The binder, a 124-residue nanobody, covered a surface of Alphabaculovirus Lef-1 built mostly from loops and strands, where aromatic side chains lay among charged and polar ones.

Target sequence: MLKRDRFVYTPSQVNLMWNNVTYRDCRRYAFYDGFRWQHPDVYFDTCEEFFDYLKKNQISDVHVKPLDDNGGREWVIDVDFDCDDEDLELKIRVSAECFKNFFKDNISRIVHSGNRGIHVWLRIDKFPMHASKQVRERYYKIFVPPLDLDCAPPEGSFAAAFVNTVNNLKSICGHKPLLHWWPRVDKHVFCNINSQIRVPYSFNFKGNKFSAPL

Starting nanobody: EVQLVESGGGVVQPGRSLRLSCAASGFTISKYLMHWVRQAPGKGLEWIGNIWEDGRKNYNPSLKSLVTISRDDSTNTLYLQMNSLRAEDTAIYYCARPEDPEHKDEDDDGGDSWGKGTLVTVSS

Structure prediction before any mutation:
């Protein structure tokens, strides 16, 4: 197992992951061992137990599961780009700036996914974990690009924040049409309260990099 | 519906070569990490290697000189080329797609997607 043998978390890396999970000792997790995802039916009481599990089982990737008993899950914006996407690094930068400009202090964390994407974690005191799929679907509509994006979007809209962001980065964005830069938010991840989410600072086997703050 | 169908197994003499196929349906094979795995009689699963969506390949070090993984995106098919076959290579060979836990639907059973396997018997 080539990746398993080379992969070791440091105690400080594990501590970063552990401290980044809300209700960490009441969550279940999924772990990638280099071959398959493991779904142990256990809780961890301490960072030391968590670290010992990762080390013993040669774990590279860590996802956190929703709270039990329909307690729900954090609101997370997932934008993922293809491996051959033109202007990938610039699209990541533009997307990150756009989300920061629109959500401001409602963002808990914004991270590179460790592959070709961004995860934006919204504050749970502003975006309740127990919010239903239907509520999230209504909110998701702000991420659908308007047909007339080149016409001045309404003030305060996500589209307005996006246009302002691209205009402020005009020297970088060049001659490309606005829609080229639009962050395509994954509807399933945003709306599905049952999906698992990569813990910030986790390794990502697909990108061979750690998730890290943007 | 995600399906993986392995083929190309059979009885082969030692020293010969064999190419196994894995036909994928219900998804685009080039968008996912794919594995080859085998299980010899009475033994546990042994990882052979993988191919990433971007074409990167990794192999079990003990098999690296004997196997090659490739894929044909136009036919949505994964391949395992095995050379200089030995009796110890007798096994059921599986291709697998790891689960994508971020994109589970409400109706998704979860777990990895596996084929039913194809038996390779190396016998003189």
């Amino acid at each position: 197992m080539l990746k398993r043998d080379r992969f070791v978390y440091t105690p400080s890396q594990v501590n970063l992951m552990w401290n980044n999970v809300t209700y960490r000792d009441c969550r279940r997790y999924a772990f990638y061992d280099g071959f398959r995802w493991q779904h142990p039916d256990v809780y961890f009481d301490t960072c030391e137990e968590f670290f010992d599990y990762l080390k013993k089982n040669q774990i590279s990737d860590v996802h956190v599961k929703p709270l039990d008993d329909n307690g729900g899950r954090e609101w997370v914006i997932d934008v993922d780009f293809d491996c051959d996407d033109e202007d990938l690094e610039l699209k990541i930068r533009v997307s990150a700036e756009c989300f920061k400009n629109f959500f401001k202090d409602n963002i808990s964390r914004i991270v590179h996914s460790g592959n070709r994407g961004i995860h934006v974690w919204l504050r749970i005191d502003k975006f309740p974990m127990h919010a239903s799929k239907q509520v999230r679907e209504r909110y998701y509509k702000i991420f659908v690009p308007p047909l007339d994006l080149d016409c001045a979007p309404p003030e305060g809209s996500f589209a307005a924040a996006f246009v302002n962001t691209v205009n402020n980065l005009k020297s970088i964005c060049g001659h490309k049409p606005l829609l080229h830069w639009w962050p395509r938010v994954d509807k399933h991840v945003f709306c599905n309260i049952n999906s698992q989410i990569r813990v910030p600072y986790s390794f990502n086997f697909k990108g061979n990099k750690f998730s890290a703050p943007l | 519906e995600v399906q993986l169908v392995e083929s190309g197994g059979g009885v082969v003499q030692p020293g010969r070569s064999l190419r196994l196929s894995c036909a994928a349906s219900g998804f685009t094979i080039s968008k996912y990490l794919m594995h080859w795995v085998r299980q010899a009689p009475g033994k546990g699963l042994e990882w052979i290697g993988n191919i990433w969506e971007d074409g990167r390949k990794n192999y079990n070090p003990s098999l690296k000189s004997l196997v090659t993984i490739s894929r044909d995106d136009s036919t949505n098919t994964l391949y395992l080329q095995m050379n200089s076959l030995r009796a110890e290579d007798t096994a059921i060979y599986y291709c697998a797609r790891p689960e994508d836990p971020e994109h589970k639907d409400e109706d998704d059973d979860g777990g990895d997607s596996w084929g039913k396997g194809t038996l390779v018997t190396v016998s003189s």

All structures and outcomes below were computational predictions, and none was measured. Residues are numbered sequentially along each chain, not by an antibody scheme. Each design was compared with the reference, the best design up to that point, initially the starting nanobody.

## Design 1

The mutation p.Arg56Gln replaced a CDR2 arginine that hydrogen-bonded to the backbone of target Lys206. Predicted affinity was lower than that of the reference. No reliable binding mode emerged, although the arginine's bond may have mattered in this background.

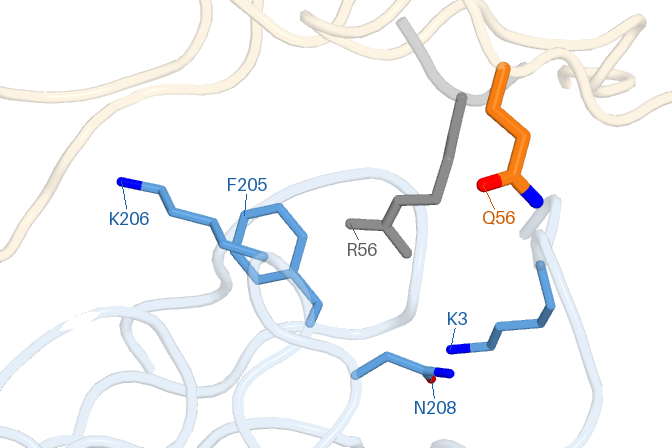
The p.Arg56Gln site with target Phe205 and Lys206; the old side chain is gray, the new one orange and target residues blue. Dashes in these pictures mark polar contacts in a single prediction; the text follows the consensus of the predictions, so the two can differ.

## Design 2

In CDR3, p.Glu99Lys reversed the charge of a residue that lay against target Trp37 and hydrogen-bonded to target His39. Modelled binding was worse than the reference's, and the binder's placement was uncertain. Lysine's charged side chain cannot accept a hydrogen bond, which may have made it a poor partner for the histidine.

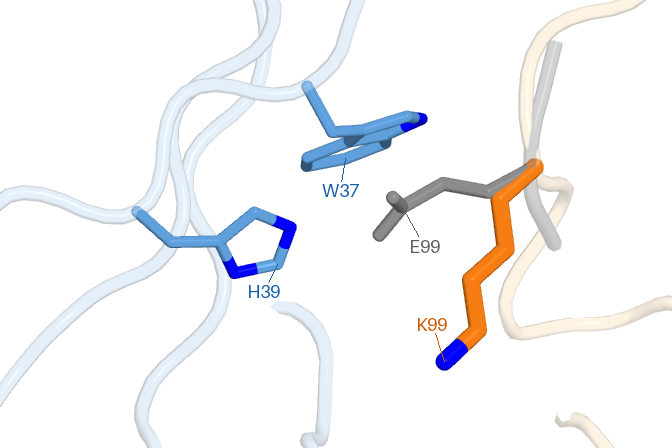
The p.Glu99Lys site with target Trp37 and His39.

## Design 3

This design carried p.Tyr59Phe/p.Pro101Gly/p.Glu102Leu. Tyr59 in CDR2 had no stable contact, whereas in CDR3, Pro101 touched target Trp37, His63 and Gln196, and Glu102 touched target His63 near Asp78. The binder was predicted to stick less well than the reference and could not be placed reliably. Glycine may have made the loop too flexible, but its effect was not isolated.

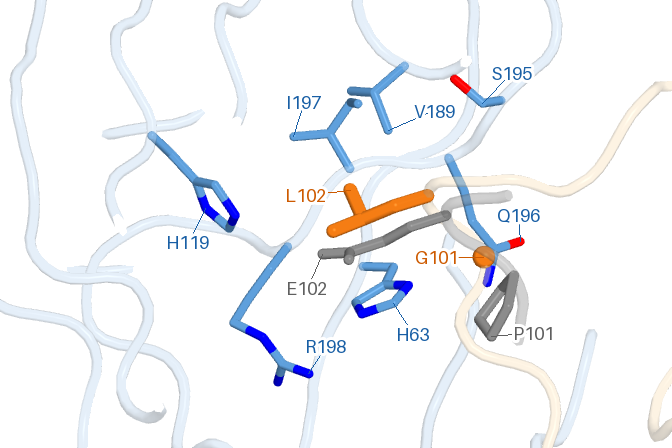
Mutations p.Pro101Gly/p.Glu102Leu with target His63, Gln196 and Arg198.

## Design 4

Alone, p.Pro101Tyr replaced the proline nestled against target Trp37, His63 and Gln196. It loosened the computed grip on the target. No dependable structure resulted; tyrosine was plausibly too bulky, or lacked the backbone restraint of proline.

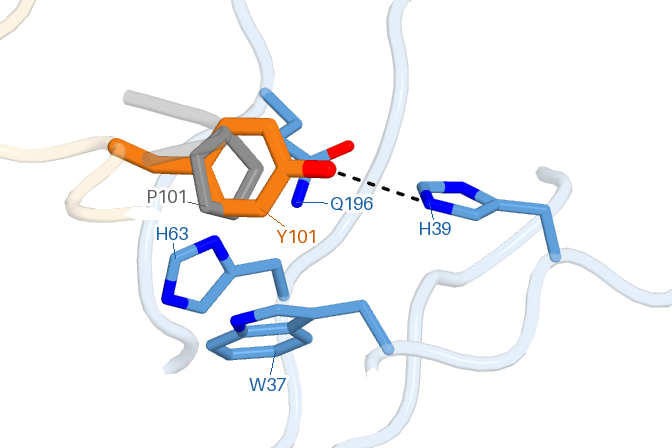
The p.Pro101Tyr site with target Trp37, His63 and Gln196.

## Design 5

The mutations p.Glu99Gln/p.Pro101Ala/p.Glu102Leu altered the CDR3 stretch covering target Trp37, His39, His63 and Gln196. The predicted outcome for target engagement was a loss. The new contacts were unresolved, and removing either the proline ring or the two charges could have contributed.

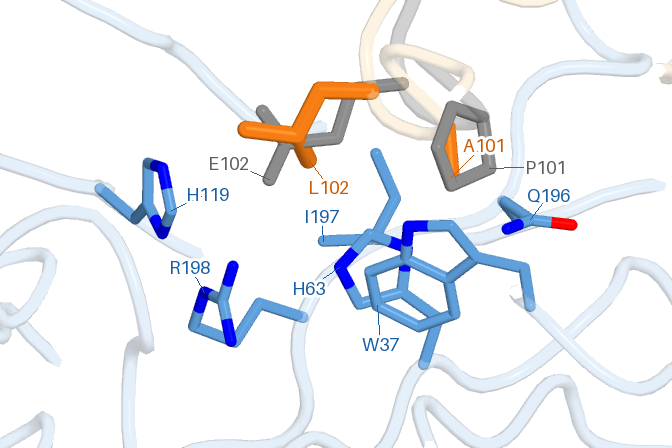
Mutations p.Pro101Ala/p.Glu102Leu with target Trp37, His63 and Gln196.

## Design 6

This design combined p.Leu33Tyr/p.Arg56Gln/p.Pro98Gln. Leu33 in CDR1 rested on target Phe205, Arg56 bonded to the backbone of target Lys206, and Pro98 in CDR3 had no persistent contact. In modelled binding, the variant was greatly improved, and it became the reference.

The binder shifted, with Tyr33 still on target Phe205, Gln56 disengaged and Gln98 hydrogen-bonded to target Tyr32. Binder Asp100 and Glu102 gained salt bridges to target Lys206 and Arg198, respectively, and Glu102 was no longer close to the like charge of target Asp78. Better charge pairing may explain the gain, which no single mutation could claim.

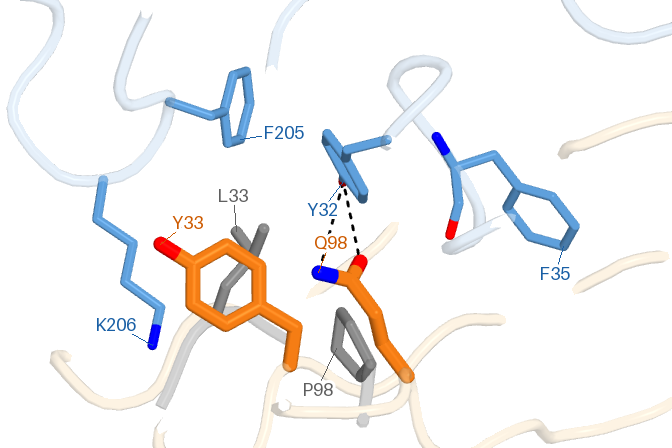
Mutations p.Leu33Tyr/p.Pro98Gln with target Tyr32 and Phe205.

## Design 7

The mutations p.Tyr33Phe/p.Asp100Pro/p.Lys104Pro replaced residues contacting target Phe205, Lys206 and Asp186, respectively. Computed affinity fell far below that of the reference, with no trustworthy binding mode. The Asp100 salt bridge was no longer possible, and two added prolines may have distorted CDR3.

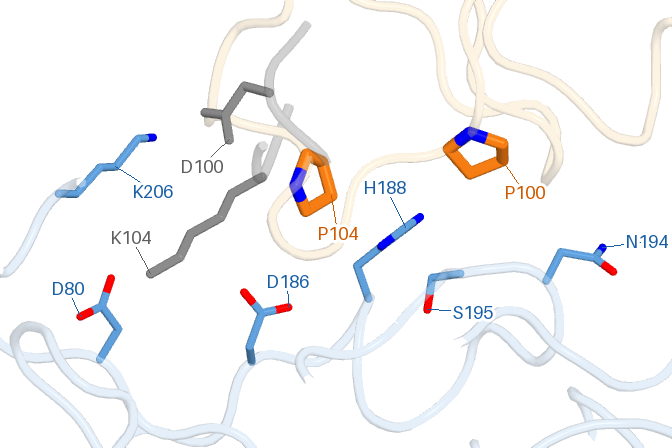
Mutations p.Asp100Pro/p.Lys104Pro with target Asp186 and Lys206.

## Design 8

This design introduced p.Trp52Phe/p.Glu99Tyr/p.Glu102Tyr. Trp52 in CDR2 grazed target Phe205, Glu99 met target Trp37 and His39, and Glu102 formed salt bridges with target Arg198 and Lys206. Predicted binding was far worse than the reference's. The complex was poorly defined, but exchanging two carboxylates for large rings probably disrupted polar contacts.

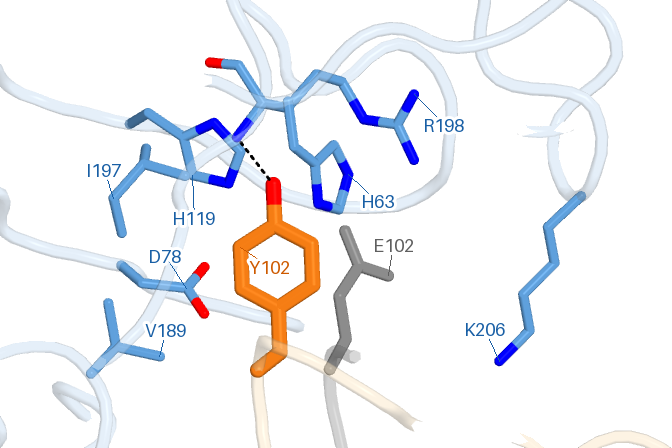
The p.Glu102Tyr site with target His63, Arg198 and Lys206.

## Design 9

With p.Tyr33Asn/p.Asp100Glu/p.Glu102Asp, the ring on target Phe205 became a small amide, and the acids paired with target Lys206 and Arg198 changed length. The binder was expected to stick far less well than the reference, and its position was unclear. Since charge was conserved, lost packing or altered salt-bridge geometry seemed the likelier cause.

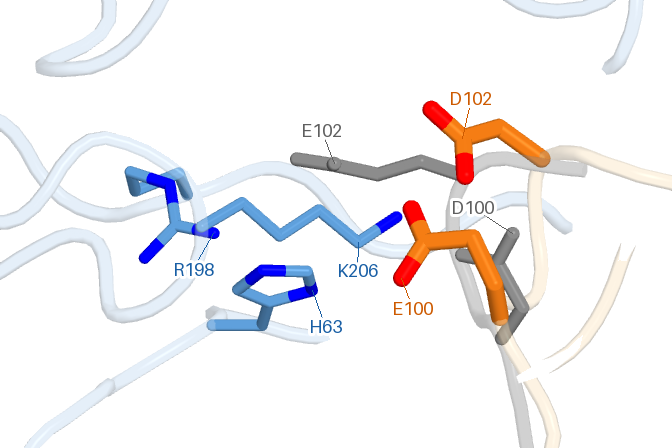
Mutations p.Asp100Glu/p.Glu102Asp, overlaid on the reference pose, with target His63, Arg198 and Lys206.

## Design 10

The mutations p.Tyr33Leu/p.Trp52Phe/p.Gln98Pro restored two starting residues and shrank a CDR2 ring. Tyr33 and, marginally, Trp52 had touched target Phe205, while Gln98 had bonded to target Tyr32. These changes tightened the predicted grip, giving a new reference.

The binder moved again, setting Leu33 on target Phe205, Phe52 on target Phe205 and Lys206, and Pro98 on target Tyr32. Binder Asp100 and Glu102 lost their salt bridges, while Glu53 gained one with target Arg116. Only Phe52 distinguished this sequence from design 1, suggesting that the smaller ring fitted better in this background.

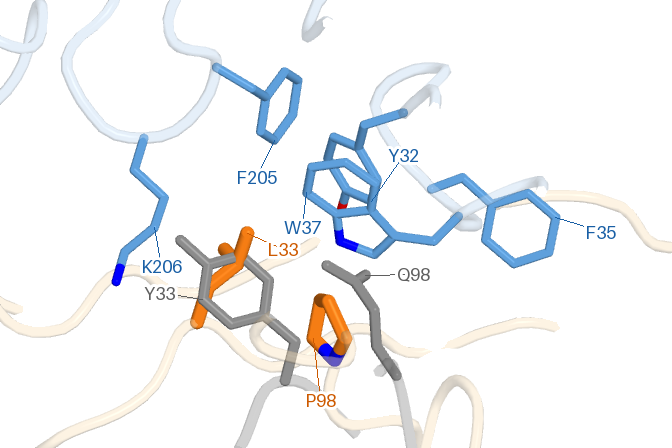
Mutations p.Tyr33Leu/p.Gln98Pro with target Tyr32 and Phe205.

## Design 11

In CDR2, p.Asn50Trp enlarged a residue that scarcely reached target Phe205. The computed result for engagement was an improvement, and this design became the reference. Trp50 took over from binder Phe52 against target Phe205. Its broad indole surface apparently outweighed the loss of the Glu53 salt bridge and of a hydrogen bond from binder His35 to target Tyr32.

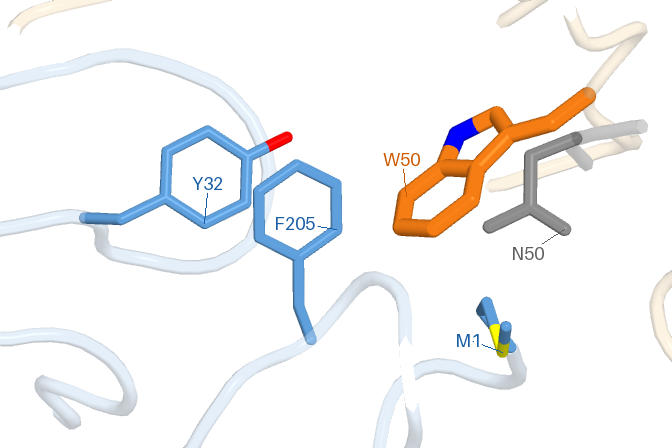
The p.Asn50Trp site with target Met1, Tyr32 and Phe205.

## Design 12

This design carried p.Phe52Tyr/p.Pro101Ser/p.Asp112Glu. Phe52 lay on target Lys206, Pro101 on target Trp37, His63 and Gln196, and Asp112 in CDR3 on target Arg36 and Trp37. In predicted binding, the variant was severely impaired.

Tyr52 gained a hydrogen bond to the backbone of target Lys206, and Glu112 a salt bridge with target Arg36. However, Ser101 retained only target Gln196, and neighbouring Glu102 lost several contacts. The new polar bonds seemingly could not offset poorer CDR3 packing.

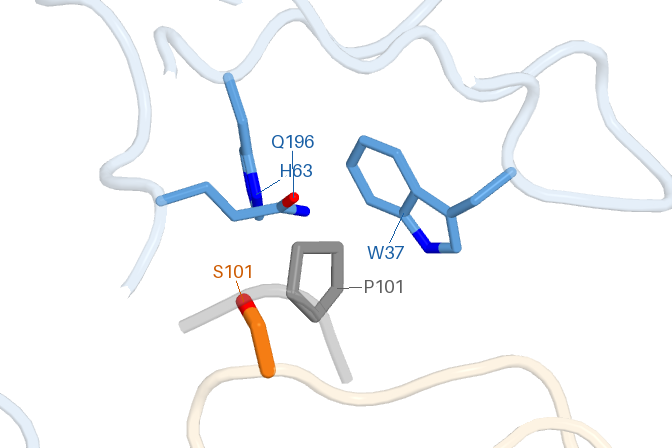
The p.Pro101Ser site with target Trp37, His63 and Gln196.

## Design 13

The mutations p.Glu99Met/p.Glu102Thr/p.His103Glu replaced CDR3 side chains hydrogen-bonded to target His39, His119 and Asp186, respectively. Modelled affinity was much lower than the reference's, and no credible complex emerged. Besides the likely loss of these bonds, target Asp186 may have repelled binder Glu103.

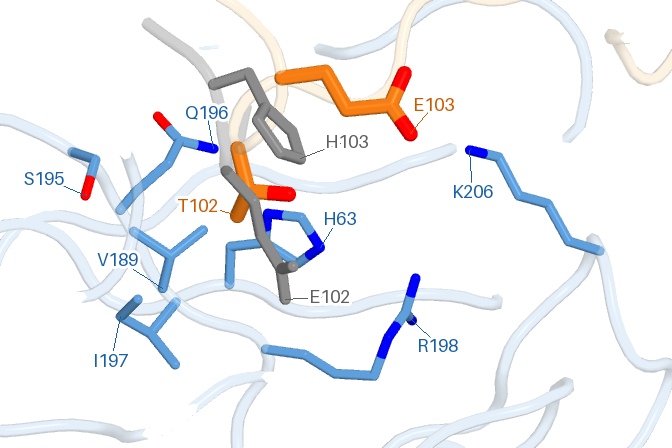
Mutations p.Glu102Thr/p.His103Glu with target His63, Val189 and Arg198.

## Design 14

Alone, p.Glu102Ser shortened a residue that touched target His63 and bonded to target His119, Ser195 and Arg198, close to Asp78. The binder was predicted to stick about as well as the reference, which was retained. The Ser102 backbone kept the bond to target Ser195 and added one to target Gln196. That bond and reduced charge repulsion may have balanced the lost side-chain contacts.

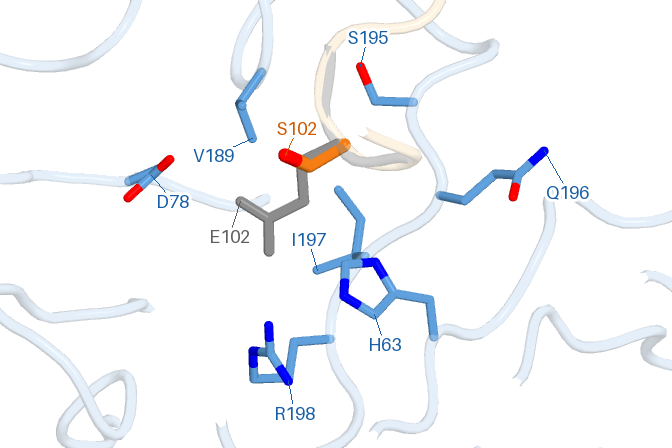
The p.Glu102Ser site with target Asp78, Ser195 and Gln196.

## Design 15

This design combined p.Leu33Val/p.His35Phe/p.His103Asn. In CDR1, Leu33 touched target Phe205 and His35 skimmed target Tyr32, Gly34 and Phe35. Binder His103 bonded to target Asp186 and leaned on the helical His188 and Val189. The mutations greatly loosened the computed grip. Without a reliable structure, contacts could not explain the loss.

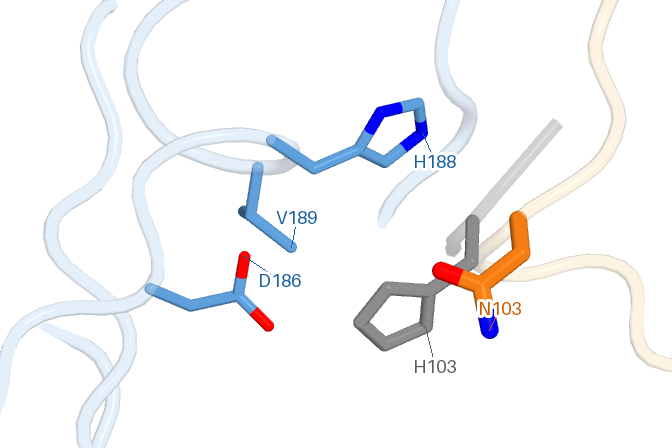
The p.His103Asn site with target Asp186, His188 and Val189.

## Overall comparison

Design 11 was the best, with predicted binding far better than that of the starting nanobody, from which it differed by p.Asn50Trp/p.Trp52Phe/p.Arg56Gln.

Its sequence: EVQLVESGGGVVQPGRSLRLSCAASGFTISKYLMHWVRQAPGKGLEWIGWIFEDGQKNYNPSLKSLVTISRDDSTNTLYLQMNSLRAEDTAIYYCARPEDPEHKDEDDDGGDSWGKGTLVTVSS

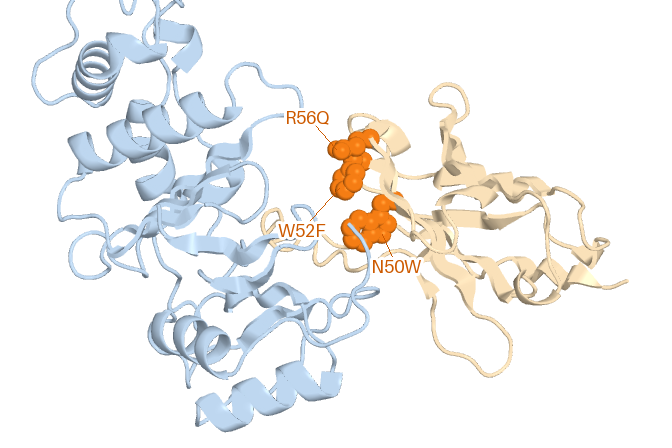
The final complex, with the target pale blue, the binder pale orange and the p.Asn50Trp/p.Trp52Phe/p.Arg56Gln side chains as orange spheres.

The predictions favored hydrophobic cover for target Phe205 and Lys206, supplied by binder Leu33, Trp50 and Phe52. Framework Val37, Leu45 and Trp114 covered target Phe35 but were never varied. In CDR3, the preferred residues were glutamate at 99 for target His39 and a compact proline at 101 for target Trp37, His63 and Gln196. Binder His103 and Asp112 also made hydrogen bonds, though they were changed only alongside other residues. Position 102 accepted glutamate or serine.

The predictions disfavored lysine at 99, tyrosine at 101, and glutamine at 56 as a lone change to the starting nanobody. They also argued against combinations that replaced Pro101 or His103, put prolines at 100 and 104, or traded CDR3 acids for bulky uncharged side chains.